# Antibody Fv variants against CB076 protein

Target, CB076 protein from Eutheria: MAAKEVTITVRLIRSFEHRNFKPVVYHGINLDQTVKEFIVFLKQDVLLRTNLPPPLRNYKYDKLKIIHQAHKAKTNELVLSLEDDDRLLLKEDSTLRAAGIANETEIAFFCEEDYKKYKANPISSW

Starting Fv, with each chain numbered sequentially: VH: QVQLVQSGAEVKKPGASVKVSCKASGYTFTALAINWMRQAPGQGLEWMGWIFANNRRIKYADKFQGRVTFTLDTSISTAYMELSRLRSDDTAVYYCARVDETILIIAYWGQGTLVTVSS VL: DVVMTQSPLSLPVTLGQPASISCRSSQSVTESDGVTPLHWYLQKPGQSPQLLIYKASNRASGVPDRFSGSGSGTDFTLKISRVEAEDVGVYYCMQDLEYRGTFGQGTKLEIK

Structure prediction before any mutation:
């Protein structure tokens, strides 16, 4: 029995405003690692993916947020819901399990600085 | 402190294989790739490839493709490089190294392992 | 593979004088987003290599400011403004474009 191995999808978000993102599927993820350790892994893994164009590979990803199914239905024009940061932003000292990551979870990987700028002045679809 | 401690020197005959170990400490072993380089006596550095422990992704330098194998034992935080069908020009000091977690550039090197291939 | 060519291969320098080492690549190592994965290492006698400069011009932690790097595309330079005795060793440029690393041949710096 292959306990603790899960598959997750990481949405690499290059630009919130321009909806520039790409999903990457990760198999065999150990949920007992910390969020900090996982971020370090993702940073280097993304750099090593030569099939990604350089602007996506070299971008300064540093934060993770869970993409909740209910939020996806509500925010169909947004790359990432701006709601529930207190619950869905992953805290670096938590394990992935404690942060709520499970099999088939989708998480966004993005630059915190750019997220904050976008959140302060999101582009209106009106 | 990040440390990479390699296995001791080896003497091999042509046609044999060698397996060099690299034990990591001071960081989470699976989070960062381990790179392998070598340096023949009196010569420059030569990159051999890398292995990423978390997802077992591997890149070998073209020169070594088919002769080198990188493996891991995550339970003891140890990376291995095995080079087969040794030739006398494989005599070198072999290094493991890993990137700095902030800048993601190779920065921490093991002490080196001398492998001598002689008939 | 990207070929890295260093010059000079041997560099005798008087203490306190400047030193300059050139590194040329067979193709551009600057990516479309302007990132240049070109790095410089020093291997002091009897030691493992140590990182000096990364991404062409950034000093690694603990590296004195007398070391500087410059260049883009195919032409790169490492400069030491005033050589000290502890700077003796072999200097390597290294590129890792598309994470396929290659090193220059090395430049041996020694005190005259």
């Amino acid at each position: 029995m292959a306990a603790k191995e899960v598959t997750i999808t990481v949405r690499l978000i290059r630009s919130f405003e321009h909806r520039n993102f790409k999903p990457v599927v990760y198999h065999g993820i150990n949920l007992d690692q910390t969020v900090k350790e996982f971020i370090v892994f993702l940073k280097q893994d993304v750099l090593l993916r030569t099939n990604l164009p350089p602007p996506l590979r070299n971008y300064k990803y540093d934060k993770l947020k869970i993409i909740h199914q209910a939020h996806k239905a509500k925010t169909n024009e947004l790359v990432l819901s701006l709601e529930d940061d207190d619950r869905l932003l992953l805290k670096e000292d938590s394990t992935l399990r404690a942060a709520g990551i499970a099999n088939e979870t989708e998480i966004a990987f993005f630059c915190e600085e750019d997220y904050k700028k976008y959140k302060a002045n999101p582009i209106s679809s009106w | 402190q990040v440390q990479l401690v390699q296995s001791g020197a080896e003497v091999k005959k042509p046609g044999a294989s060698v397996k060099v170990s690299c034990k990591a400490s001071g960081y989470t072993f699976t989070a960062l790739a381990i790179n392998w380089m070598r340096q023949a006596p009196g010569q420059g550095l030569e990159w051999m490839g890398w292995i990423f422990a978390n997802n077992r992704r591997i890149k070998y330098a073209d020169k070594f493709q088919g002769r080198v194998t990188f493996t891991l034992d995550t339970s003891i935080s140890t990376a291995y490089m095995e080079l087969s069908r040794l030739r006398s020009d494989d005599t070198a000091v072999y290094y493991c190294a890993r990137v700095d977690e902030t800048i993601l550039i190779i920065a921490y090197w093991g002490q080196g392992t001398l492998v001598t291939v002689s008939s | 593979d990207v070929v890295m060519t260093q010059s000079p291969l041997s560099l005798p320098v008087t203490l306190g004088q400047p030193a300059s080492i050139s590194c040329r690549s067979s193709q551009s190592v600057t990516e479309s987003d302007g990132v240049t994965p070109l790095h410089w290492y020093l291997q002091k006698p009897g030691q493992s290599p140590q990182l000096l400069i990364y991404k062409a011009s950034n000093r690694a932690s603990g590296v004195p400011d007398r070391f500087s790097g410059s260049g883009s595309g195919t032409d790169f330079t490492l400069k030491i403004s005033r050589v000290e005795a502890e700077d003796v060793g072999v200097y390597y440029c290294m590129q890792d474009l598309e994470y396929r690393g290659t090193f220059g041949q090395g430049t041996k710096l020694e005190i005259k």

All structures and binding changes here come from calculations on predicted interfaces, and none is measured.

## Trial 1. Heavy-chain T28A/N54G

Computed binding goes up with T28A/N54G, in CDR-H1 and CDR-H2. Heavy-chain Thr28 hydrogen-bonds to target Glu37, whereas Ala28 makes no stable contact in this model. Gly54 gives up most of Asn54's packing against target Phe41, and neighboring heavy-chain Asn55 also leaves that ring. Lost contacts do not explain a gain, though glycine may let the loop turn with less strain. Both mutations enter the parent, the design on which later trials build.

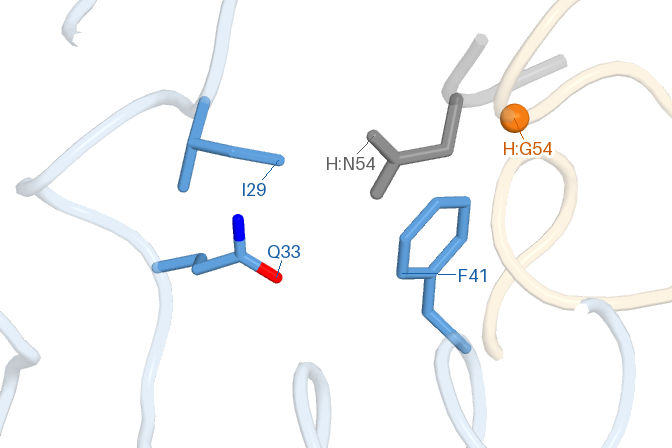
Heavy-chain N54G near target Ile29, Gln33 and Phe41, with the old side chain gray, the new residue orange and the target blue. Each close-up shows one of several predicted models, with close polar atoms joined by dashes; the discussion ignores those that don't recur across predictions.

## Trial 2. Heavy-chain L32Q

L32Q, in CDR-H1, makes predicted affinity much lower. Heavy-chain Leu32 rests against Val40 on a target helix, and with glutamine the Fv cannot be placed reliably on the target. A polar amide is probably a poor partner for valine, which offers no side-chain hydrogen bond to repay the loss of water. The parent keeps Leu32.

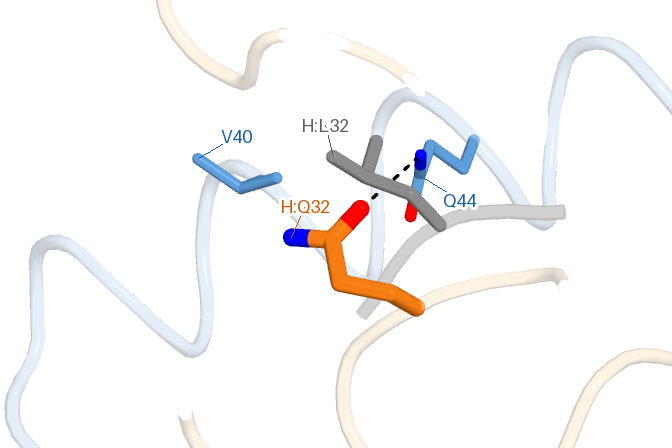
Heavy-chain L32Q beside target Val40 and Gln44.

## Trial 3. Heavy-chain A33P/N55S

The calculation disfavors A33P/N55S, in CDR-H1 and CDR-H2. The backbone of heavy-chain Ala33 hydrogen-bonds to target Gln44, while proline, which has no backbone NH, only packs there. Heavy-chain Asn55 hydrogen-bonds to target Asp45, but the shorter serine lies against Phe41 instead. Either missing bond could account for the decline, despite some new contacts nearby. Neither mutation is kept.

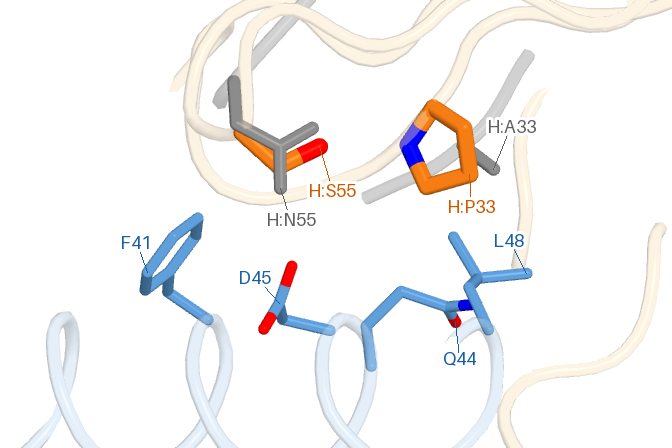
Heavy-chain A33P/N55S with target Phe41, Gln44, Asp45 and Leu48.

## Trial 4. Heavy-chain F52L/R57K

The CDR-H2 variant F52L/R57K is predicted to bind far more weakly. In the parent, heavy-chain Phe52 spreads over target Phe41, Gln44, Asp45 and Leu48, and heavy-chain Arg57 forms a salt bridge with Asp45. The variant has no dependable binding geometry from which to read new contacts. Lysine keeps the charge but lacks arginine's broad hydrogen-bonding group, which may matter, although this trial cannot separate the two mutations. The parent stands.

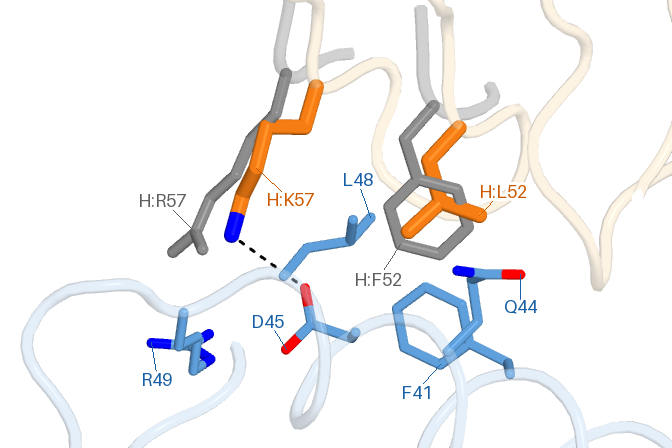
Heavy-chain F52L/R57K with target Phe41, Gln44, Asp45, Leu48 and Arg49.

## Trial 5. Light-chain Y99A

Predicted affinity is higher with Y99A, in CDR-L3. Light-chain Tyr99 leans on target Leu47 and Leu48, whereas alanine only grazes Leu48 and Thr50. Across the interface, heavy-chain Glu101 now reaches target Val40. Removing the bulky ring may let the Fv settle more comfortably against the helix. Ala99 joins the parent.

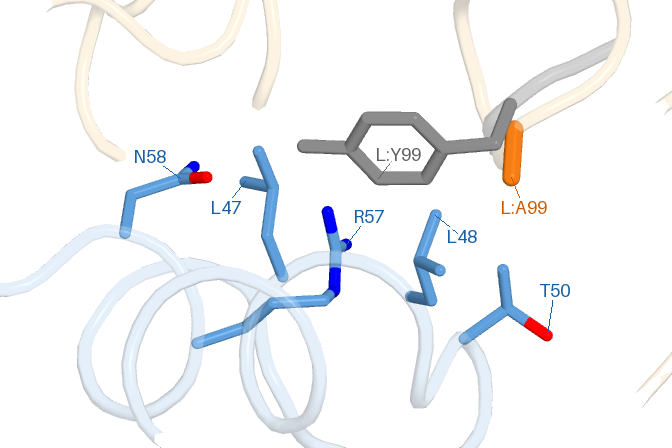
Light-chain Y99A with target Leu47, Leu48, Thr50, Arg57 and Asn58.

## Trial 6. Heavy-chain V99W / light-chain V35I

With heavy-chain V99W in CDR-H3 and light-chain V35I in CDR-L1, computed binding goes down sharply. Heavy-chain Val99 hardly reaches target Gln44, while tryptophan presses against Gln44, Leu47 and Leu48. Light-chain residue 35 meets target Asn58 as either valine or isoleucine. Crowding by the large indole is a plausible cause, but the isoleucine may contribute. Both mutations are dropped.

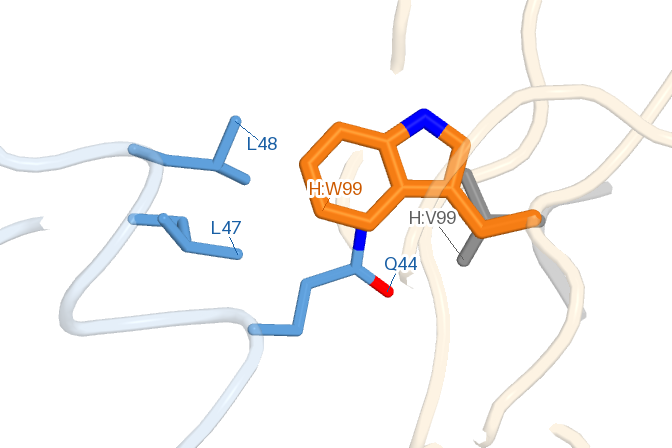
Heavy-chain V99W beside target Gln44, Leu47 and Leu48.

## Trial 7. Heavy-chain Y27N / light-chain D33F

Heavy-chain Y27N in CDR-H1, paired with light-chain D33F in CDR-L1, is disfavored by the calculation. Light-chain Asp33 sits against target Pro54 and Pro55 and hydrogen-bonds to Asn58. Phenylalanine cannot make that bond and contacts target Arg14 and Tyr59 instead, while light-chain Glu31 slips off Pro54. This looser hold may explain the result. Heavy-chain residue 27 has no lasting target contact in either form, so any effect there is probably indirect. The parent is unchanged.

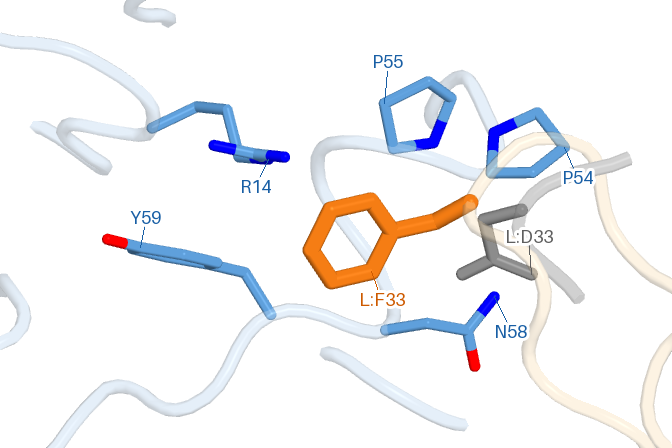
Light-chain D33F with target Arg14, Pro54, Pro55, Asn58 and Tyr59.

## Trial 8. Heavy-chain L32T/L104I

L32T/L104I, in CDR-H1 and CDR-H3, gives far lower predicted affinity. Where heavy-chain Leu32 packs against target Val40, the shorter threonine only brushes Val40 and Gln44, and adjacent heavy-chain Ala31 loses target Phe41. Heavy-chain Ile104 keeps leucine's contacts with target Lys43 and Leu47 and adds Gln44. Given trial 2, position 32 is the likelier cause, though it is not isolated here. Both leucines stay.

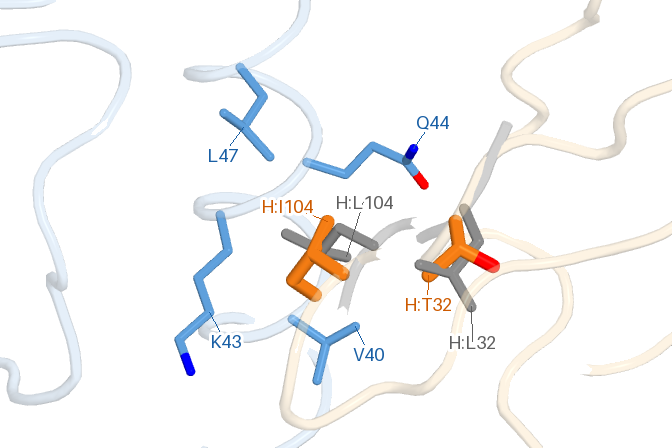
Heavy-chain L32T/L104I with target Val40, Lys43, Gln44 and Leu47.

## Trial 9. Heavy-chain G54N / light-chain V35I

The Fv carrying heavy-chain G54N and light-chain V35I is predicted to bind more weakly. Heavy-chain Gly54 scarcely meets target Phe41, whereas asparagine packs against it and hydrogen-bonds to target Gln33. Meanwhile, heavy-chain Ala31 loses target Val40 and Phe41, and heavy-chain Glu101 loses Val40, so the local gain may come at the expense of the wider fit. Light-chain Ile35 again preserves the contact with target Asn58, and its share of the loss is unknown. Neither mutation carries forward.

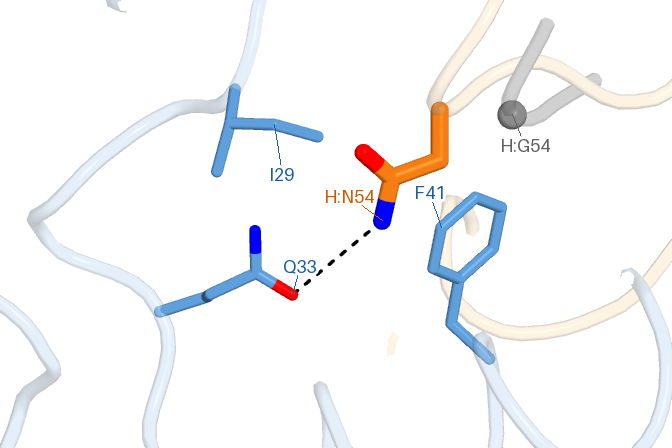
Heavy-chain G54N near target Ile29, Gln33 and Phe41.

## Trial 10. Heavy-chain L32I/F52D

The calculation strongly disfavors L32I/F52D. The parent's heavy-chain Leu32 and Phe52 together cover target Val40, Phe41, Gln44, Asp45 and Leu48, and the variant finds no reliable placement. Aspartate would put a negative charge beside target Asp45 and two hydrophobic side chains, a likely mismatch. Isoleucine's different branching may also fit Val40 poorly. The parent is retained.

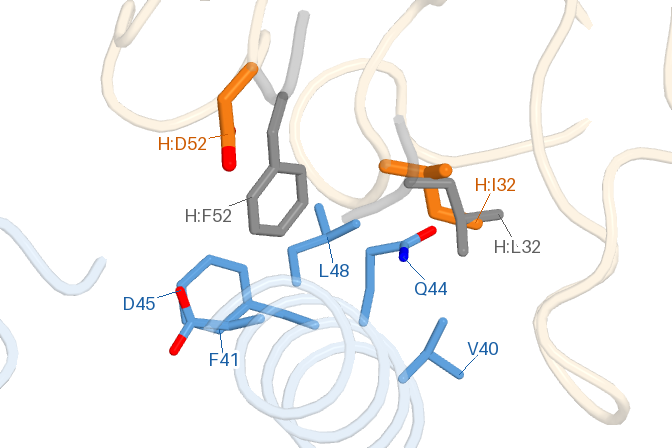
Heavy-chain L32I/F52D laid onto the parent's pose, with target Val40, Phe41, Gln44, Asp45 and Leu48.

## Trial 11. Heavy-chain F52L / light-chain E31D

Combining heavy-chain F52L with light-chain E31D, in CDR-L1, gives an Fv predicted to bind more tightly. Heavy-chain Leu52 retains target Phe41, Gln44 and Asp45 but releases Leu48, which light-chain Ala99 now packs against. Light-chain Asp31 keeps the contact with target Pro54 and the hydrogen bond to Asn58. It loses glutamate's salt bridge to target Arg57, but light-chain Glu98 forms one instead.

The smaller side chains may allow a closer fit, though neither can be credited alone. Since leucine is acceptable here, the loss in trial 4 may owe more to R57K or to that particular combination. Both mutations pass into the parent.

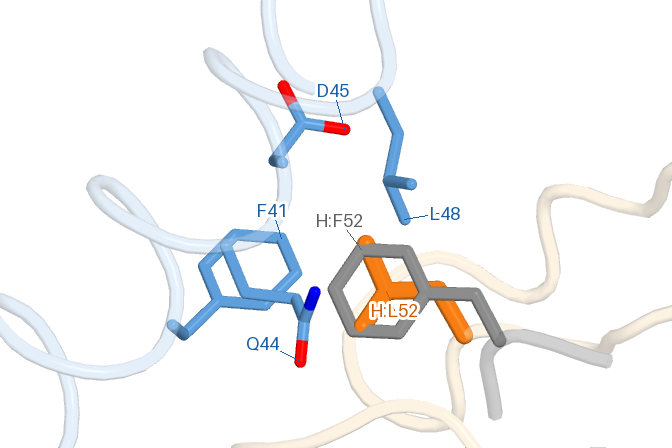
Heavy-chain F52L with target Phe41, Gln44, Asp45 and Leu48.

## Trial 12. Light-chain A99L

Computed binding goes down with A99L. Light-chain Ala99 contacts target Leu48, and leucine extends to Thr50 as well. Alanine now outranks both tyrosine and leucine in single-mutation comparisons, which suggests that there is little room here even for a hydrophobic group. Ala99 remains.

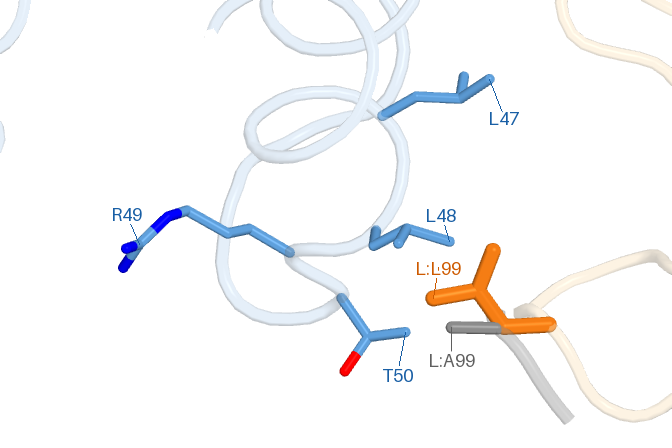
Light-chain A99L beside target Leu47, Leu48, Arg49 and Thr50.

## Trial 13. Heavy-chain G54A / light-chain D31N

Heavy-chain G54A with light-chain D31N lowers predicted affinity. Alanine's methyl group packs against target Phe41, which glycine only skims. Light-chain Asn31 stays on target Pro54 but loses aspartate's hydrogen bond to Asn58. The neutral amide may be a poorer acceptor than the carboxylate, CDR-H2 may need glycine's flexibility, or both. The pair is set aside.

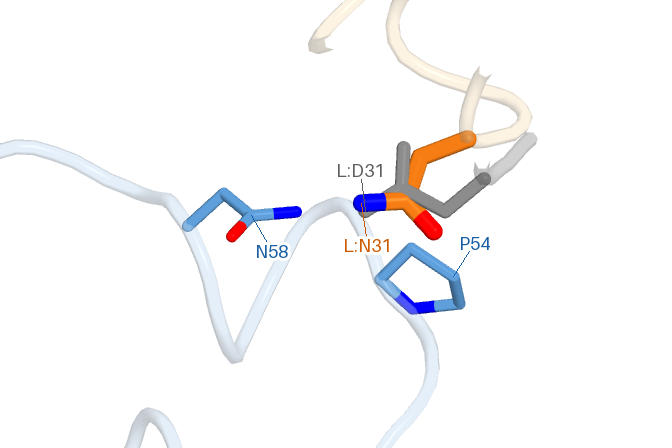
Light-chain D31N with target Pro54 and Asn58.

## Trial 14. Heavy-chain A33V / light-chain D33S

Heavy-chain A33V with light-chain D33S leaves computed binding about the same. Like aspartate, light-chain Ser33 lies against target Pro54 and Pro55 and hydrogen-bonds to Asn58. Heavy-chain Val33 engages target Gln44 and Leu48 more fully than alanine, but heavy-chain Leu32 loses Val40 and Gln44 as nearby contacts rearrange. Gains and losses may cancel. The parent stays as it is.

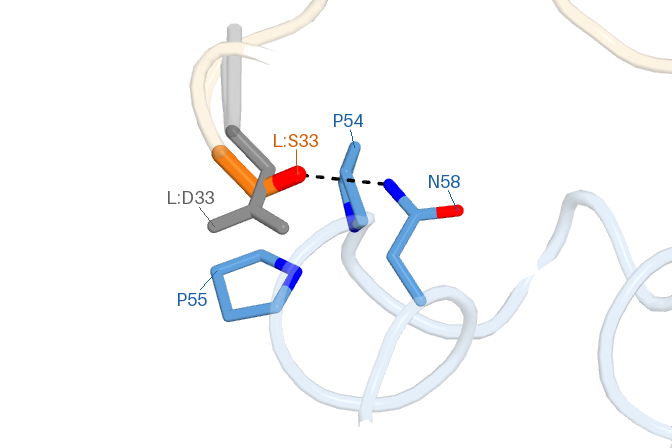
Light-chain D33S with target Pro54, Pro55 and Asn58.

## Trial 15. Light-chain D33N

Predicted affinity is lower with D33N. Light-chain Asn33 still touches target Pro54 and Pro55, but aspartate's hydrogen bond to Asn58 is gone. The phenylalanine variant also loses this bond and ranks lower, while the serine variant keeps it and holds level. The bond may therefore matter more than the charge, although those two variants each carry a second mutation. Asp33 is kept.

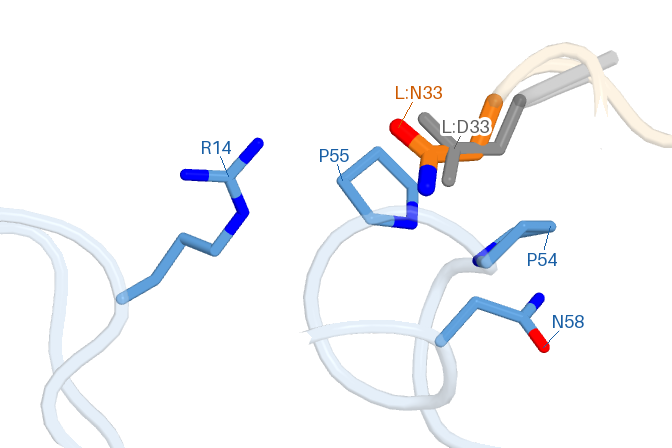
Light-chain D33N with target Arg14, Pro54, Pro55 and Asn58.

## Final design

The best-ranked design is the trial 11 variant, with heavy-chain T28A/F52L/N54G and light-chain E31D/Y99A. Its predicted affinity is far higher than that of the starting Fv, and its interface is modeled with confidence.

Final sequence: VH: QVQLVQSGAEVKKPGASVKVSCKASGYAFTALAINWMRQAPGQGLEWMGWILAGNRRIKYADKFQGRVTFTLDTSISTAYMELSRLRSDDTAVYYCARVDETILIIAYWGQGTLVTVSS VL: DVVMTQSPLSLPVTLGQPASISCRSSQSVTDSDGVTPLHWYLQKPGQSPQLLIYKASNRASGVPDRFSGSGSGTDFTLKISRVEAEDVGVYYCMQDLEARGTFGQGTKLEIK

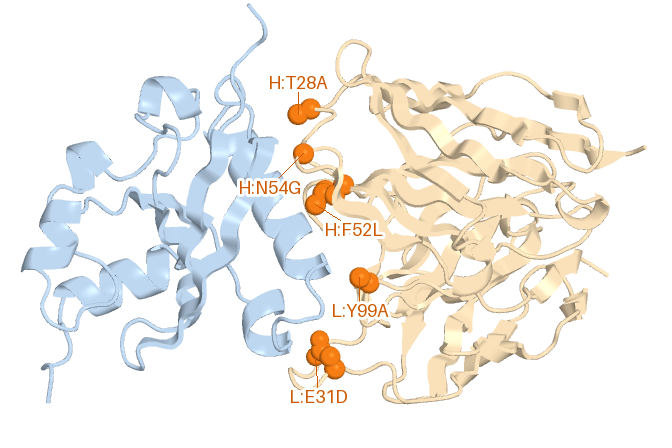
The whole final complex, with the target pale blue, the Fv pale orange and side chains that differ from the start as orange spheres.

## What this target wants from a binder

Along the target's helical face from Val40 to Leu48, the predictions favor hydrophobic cover from the heavy chain: Leu32 on Val40 and Gln44, Leu52 on Phe41, Leu104 on Lys43 and Leu47, and Trp50, which is never varied, on Leu48. Heavy-chain Asn55 and Arg57 supply polar partners for target Asp45.

Around target Pro54, Pro55 and Asn58, they favor short hydrogen-bonding side chains at light-chain positions 31 and 33. Aspartate serves at both, and serine appears tolerable at 33. Nearby, light-chain Val35 rests on Asn58, and the acidic light-chain Glu98 pairs with target Arg57.

Added contact often fails to improve computed binding. The predictions favor alanine over bulkier residues at light-chain 99, and they disfavor glutamine at heavy-chain 32 and asparagine at light-chain 33. Less certainly, because the evidence comes from paired mutations, they favor glycine at heavy-chain 54 and argue against heavy-chain Thr32, Pro33, Asp52, Lys57 and Trp99.